Interviewer: A tyrosine on our target, the flagellar protein FlbT from Hyphomicrobiales, lies against the first helix of a 63-residue minibinder.

The target: MPLKLELKAGERVLLGDLVIVNQGGRTRLCIEGDAPVLRERDMMAPEAANSLPKRLYLAMQSMYLSRDASRFLPEIARLTREIVDAEPGFRPFVEAIERQLHSGQLYRAMREVQRLILHDVDTSLAKAS

The starting binder: MPEVDLDDLTDDELAELQDAQNPEFNEELRELFAGKPGRPLSEAVAEAEASGALERVARRHRQ

Here is the predicted structure of the unmutated complex.
């Protein structure tokens, strides 16, 4: 199924194991094929993954883009355990993530991790104020 | 074939589309966790590693 999207100048899209960078002005792309697509607004850069929830998102993103469960699923499982061990109050978020993975809904599971990231950031900001 | 404009989708529609793009991989994930829902992921993965199920999935993706 062809997928269409707009890229602003300098904007990126992940396509399987490729990064496509728009080096021109705003343009529209039509992507044909079945490779997984992840827009820049939804990607986690490795250098930005400086918390356990962000590291979890990065590992799940890698599994999504590569379709390689054997490589990433053990790390994903370990990170969910470390998250709950470090902060037991995050257990409901981890359980929601696990429900989506159990159902084979990997992209929805990634969305649940984004909710946890937001919660973690909000909690950290409230403590710093 | 109908084209899909990612910029026009709601968050729910995008998630449905993206999860539908990989039916074979998603089914393999479901198979790895088939059985009792609600088990911690660490336990399910450890069992899949010990039983060889995770290695079998990995080999199916290699040509």

Designer: Structures and binding effects alike are predictions and may be mistaken.

Interviewer: Binder F25 touches target M63, R67 and A69. What does F25I do?

Designer: Predicted affinity is higher, so this becomes the working design. Isoleucine trades target M63 for L106, while binder L29 settles against target L73. The smaller side chain may let the second helix sit more snugly.

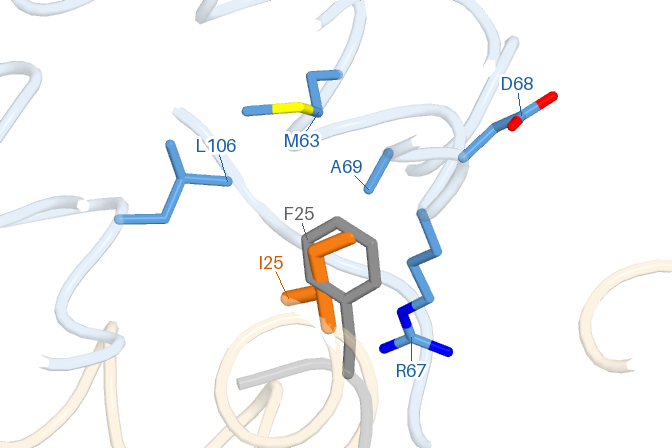
F25I, old side chain gray and new orange, with target M63, R67, A69 and L106 in blue. Throughout, dashed lines are the polar contacts of just the one model drawn; only those that persist from model to model count as bonds in the text.

Interviewer: And L6Y/L29D? L6 pairs with target K4's backbone and touches L5; L29 meets target L73 and G104.

Designer: Predicted affinity is far lower. Tyrosine keeps the pairing, but aspartate loses both of L29's contacts. A charge beside hydrophobic L73 is the likelier culprit, though the substitutions aren't separated.

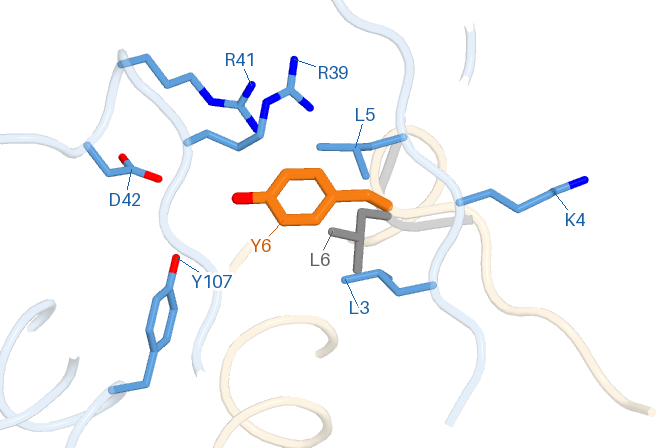
L6Y with target L3, K4, L5 and R39.

Interviewer: What about P2A/E49D? Binder P2 grazes the target's first two residues, and E49 grazes its P74.

Designer: Predicted affinity hardly changes, so neither is kept. Alanine only brushes target M1 and aspartate has no lasting partner, suggesting both positions are peripheral.

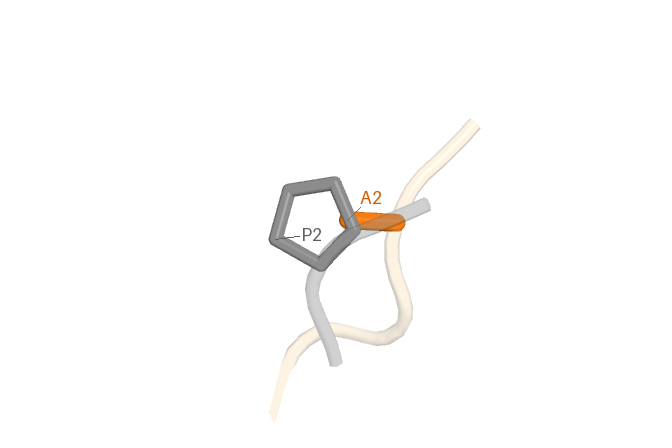
The binder's P2A substitution.

Interviewer: In D11W/P37Y, D11 starts with a salt bridge to target R41 and a backbone hydrogen bond to R111, while P37 skims target H102.

Designer: Predicted affinity is similar, and the working design stands. Tryptophan lies against target R111, tyrosine against R99 and H102. The added packing may merely offset lost polar contacts.

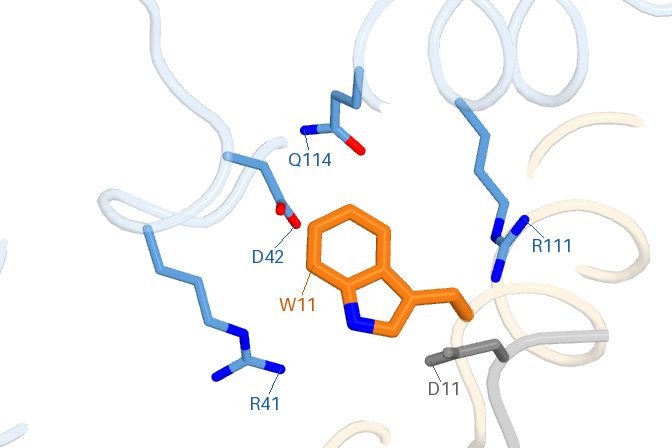
D11W with target R41, D42, R111 and Q114.

Interviewer: How does G38I/L41K fare? G38 brushes target H102; L41 nestles among target I76, A77, E98 and L101, its backbone bonding to E98.

Designer: It gives far lower predicted affinity. Isoleucine reaches target E95 and E98, but lysine holds no stable contact. Its charge probably suits this largely hydrophobic patch poorly.

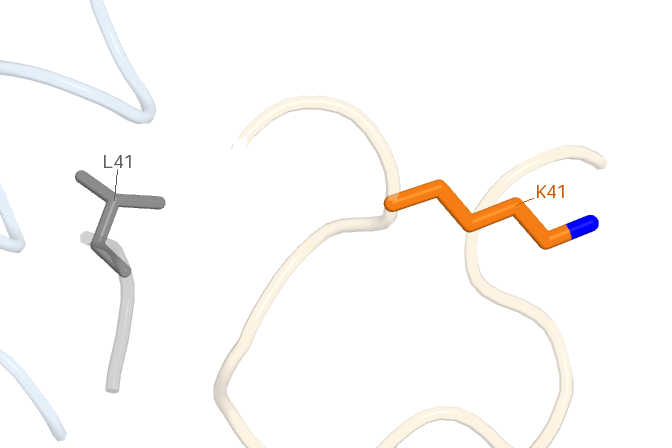
L41K, with the old binder overlaid on the new pose.

Interviewer: And L6V/L41K, replacing the leucines at target L5 and at that patch?

Designer: Again predicted affinity is far lower. Valine keeps the backbone pairing and touches target L3 and L5, while lysine is disengaged. L41K is common to both trials, making it the main suspect.

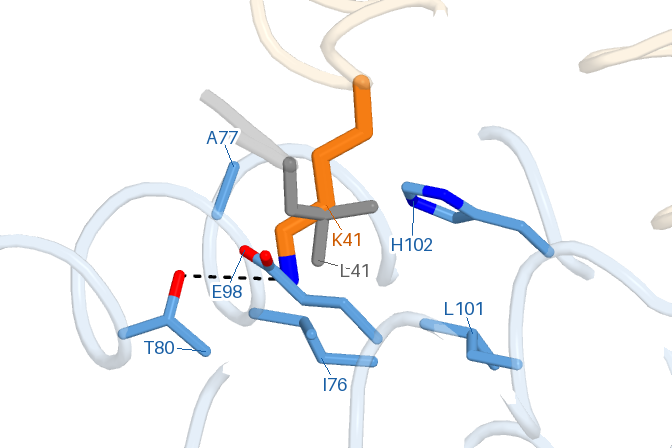
L41K with target I76, A77, E98 and L101.

Interviewer: What does L29N do alone, where leucine meets target L73 and G104?

Designer: It lowers predicted affinity. Asparagine only skims target L73, L101 and their neighbors. Even a neutral polar group costs something, which suggests this position needs hydrophobic packing.

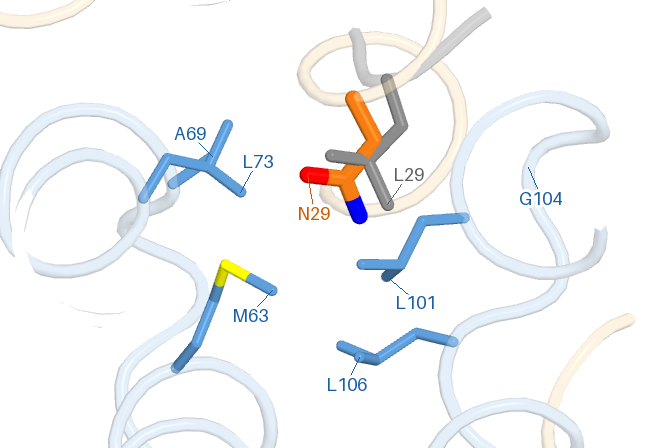
L29N with target L73, L101, G104 and L106.

Interviewer: The working design still carries only F25I. What of E28S, where glutamate lightly touches target R67 and A69?

Designer: Predicted affinity stays level, so it isn't adopted. Serine finds no steady partner, and the glutamate apparently contributes little.

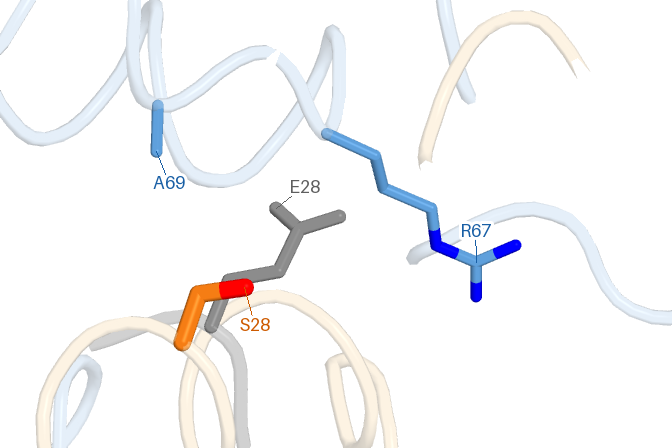
E28S with target R67 and A69.

Interviewer: Q21 lightly touches target M1 and R67. What happens with Q21R?

Designer: Predicted affinity is higher, and Q21R joins the working design. Arginine lies against target L3 and hydrogen-bonds to A35's backbone, while its own backbone bonds to target R67. Its length probably brings the A35 loop within reach.

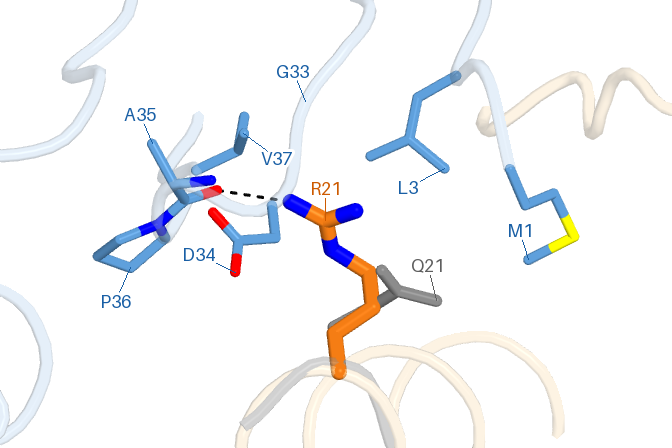
Q21R with target L3, G33, D34 and A35.

Interviewer: And K36N, where lysine grazes target H102?

Designer: There is no real change in predicted affinity, so lysine stays. Asparagine grazes the same histidine, and probably neither side chain matters much.

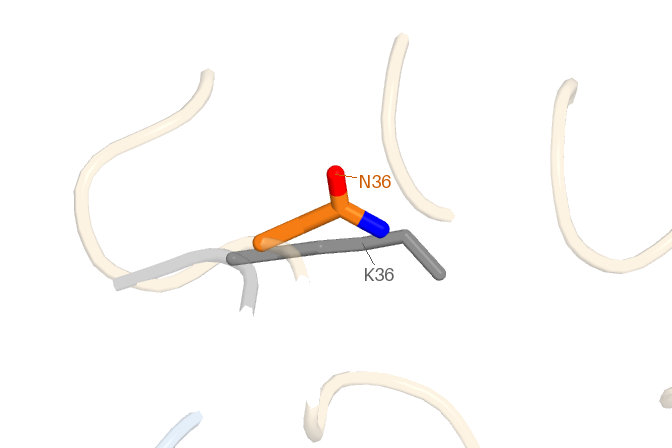
The binder's K36N substitution.

Interviewer: L6Q/L41D changes the leucine on target L3 and L5 and the one in the I76 patch.

Designer: Predicted affinity is much lower. Glutamine keeps the backbone pairing but leaves both target leucines. Aspartate hydrogen-bonds to target T80 and H102, yet sits near negatively charged E98. Repulsion and lost hydrophobic packing plausibly outweigh those bonds.

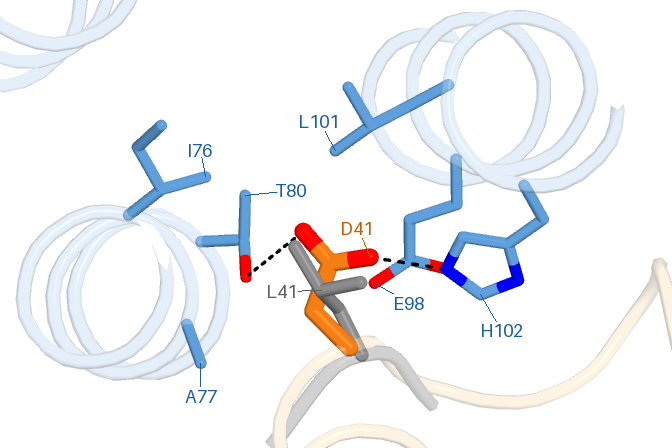
L41D with target A77, T80, E98 and H102.

Interviewer: What about E28T/R39M? E28 brushes target A69, and binder R39 brushes target E98 and H102.

Designer: The pair has higher predicted affinity, and both carry forward. Threonine still only brushes A69, while the backbones of binder M39 and K36 now hydrogen-bond to H102. The loop may sit better, but neither substitution can be credited alone.

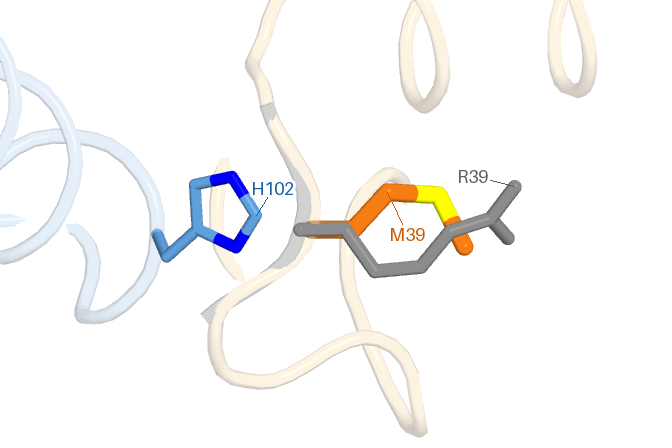
R39M with target H102.

Interviewer: N22 hydrogen-bonds to target R67. How does N22Q compare?

Designer: Predicted affinity is about equal, so asparagine remains. Glutamine keeps that bond and adds one to target Y64's backbone, but bonds elsewhere to target G33 and H102 disappear, perhaps cancelling the gain.

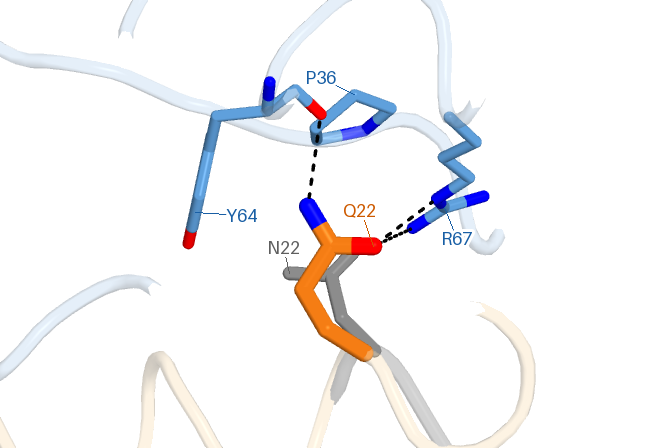
N22Q with target P36, Y64 and R67.

Interviewer: And P37S, where proline now has no lasting target contact?

Designer: It leaves predicted affinity essentially unchanged and isn't kept. Serine scarcely reaches target H102, and binder M39 loses its bond there, so that bond alone seems not to be decisive.

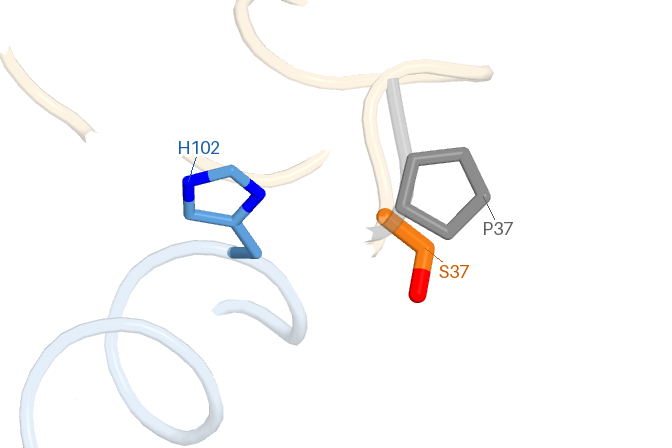
P37S with target H102.

Interviewer: Take V4L/D7I. V4 touches target M1 and pairs with the backbone of target P2 and K4. D7 forms salt bridges with target R28 and R39 and bonds to E6's backbone.

Designer: Predicted affinity is lower. Leucine makes only glancing contact, and isoleucine nothing steady. Lost backbone pairing, lost salt bridges or both could be responsible.

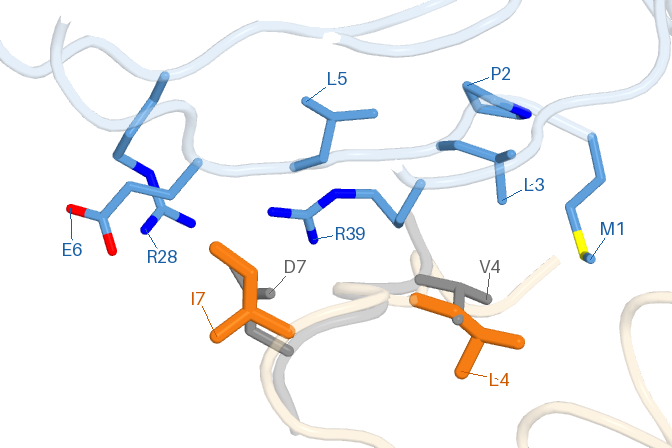
V4L/D7I with target M1, P2, E6, R28 and R39.

Interviewer: What of N22S/N26R? N22 bonds to target R67, and N26 to the backbone of target G104 and L106.

Designer: Predicted affinity holds about steady, and neither is adopted. Serine skims target Y64 and R67, and arginine rests on G104. The contacts don't explain why losing those hydrogen bonds costs so little.

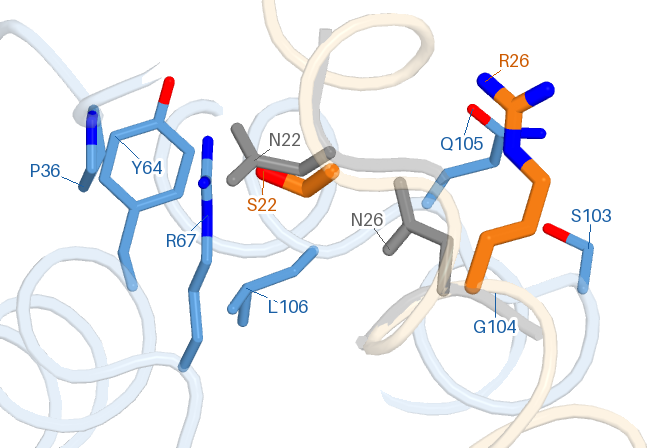
N22S/N26R with target Y64, R67, G104 and L106.

Interviewer: And N22W/L54Y? N22 has its R67 bond, and L54 rests on target S70 and P74.

Designer: Predicted affinity comes out far lower. Tryptophan contacts target P36, Y64 and R67; tyrosine reaches target L73, which binder V45 loses. The large rings may disturb how the helices sit, though the contacts don't single out either.

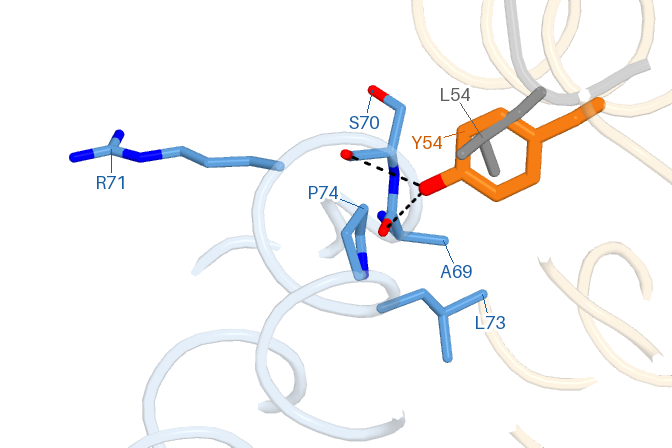
L54Y with target S70, L73 and P74.

Interviewer: Which design is best overall?

Designer: The one carrying Q21R/F25I/E28T/R39M, with far higher predicted affinity than the start and a confidently modelled interface.

Its sequence: MPEVDLDDLTDDELAELQDARNPEINETLRELFAGKPGMPLSEAVAEAEASGALERVARRHRQ

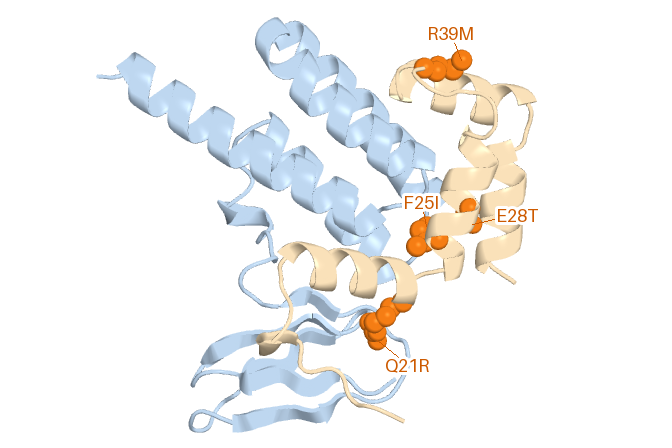
The final complex, target pale blue and binder pale orange, with the Q21R/F25I/E28T/R39M side chains as orange spheres.

Interviewer: So what does this target want from a binder?

Designer: The predictions favor medium-sized hydrophobic side chains: binder I25 by target A69 and L106, L29 on target L73, and L41 among target I76, A77 and L101. They favor an N-terminal stretch paired with the target's backbone, keeping V4, L6 and acidic D7, although position 6 never changes alone. They also favor arginine at 21 reaching the target's A35 loop, and T28 together with M39. Binder A15, Q18 and D19 hold the target's tyrosine, Y107, but no trial varies them.

Binder positions 2, 36, 37 and 49 appear tolerant. The predictions argue against polar residues at 29 and, from paired substitutions only, against charge at 41, replacing V4 and D7 together, and large aromatics at both 22 and 54.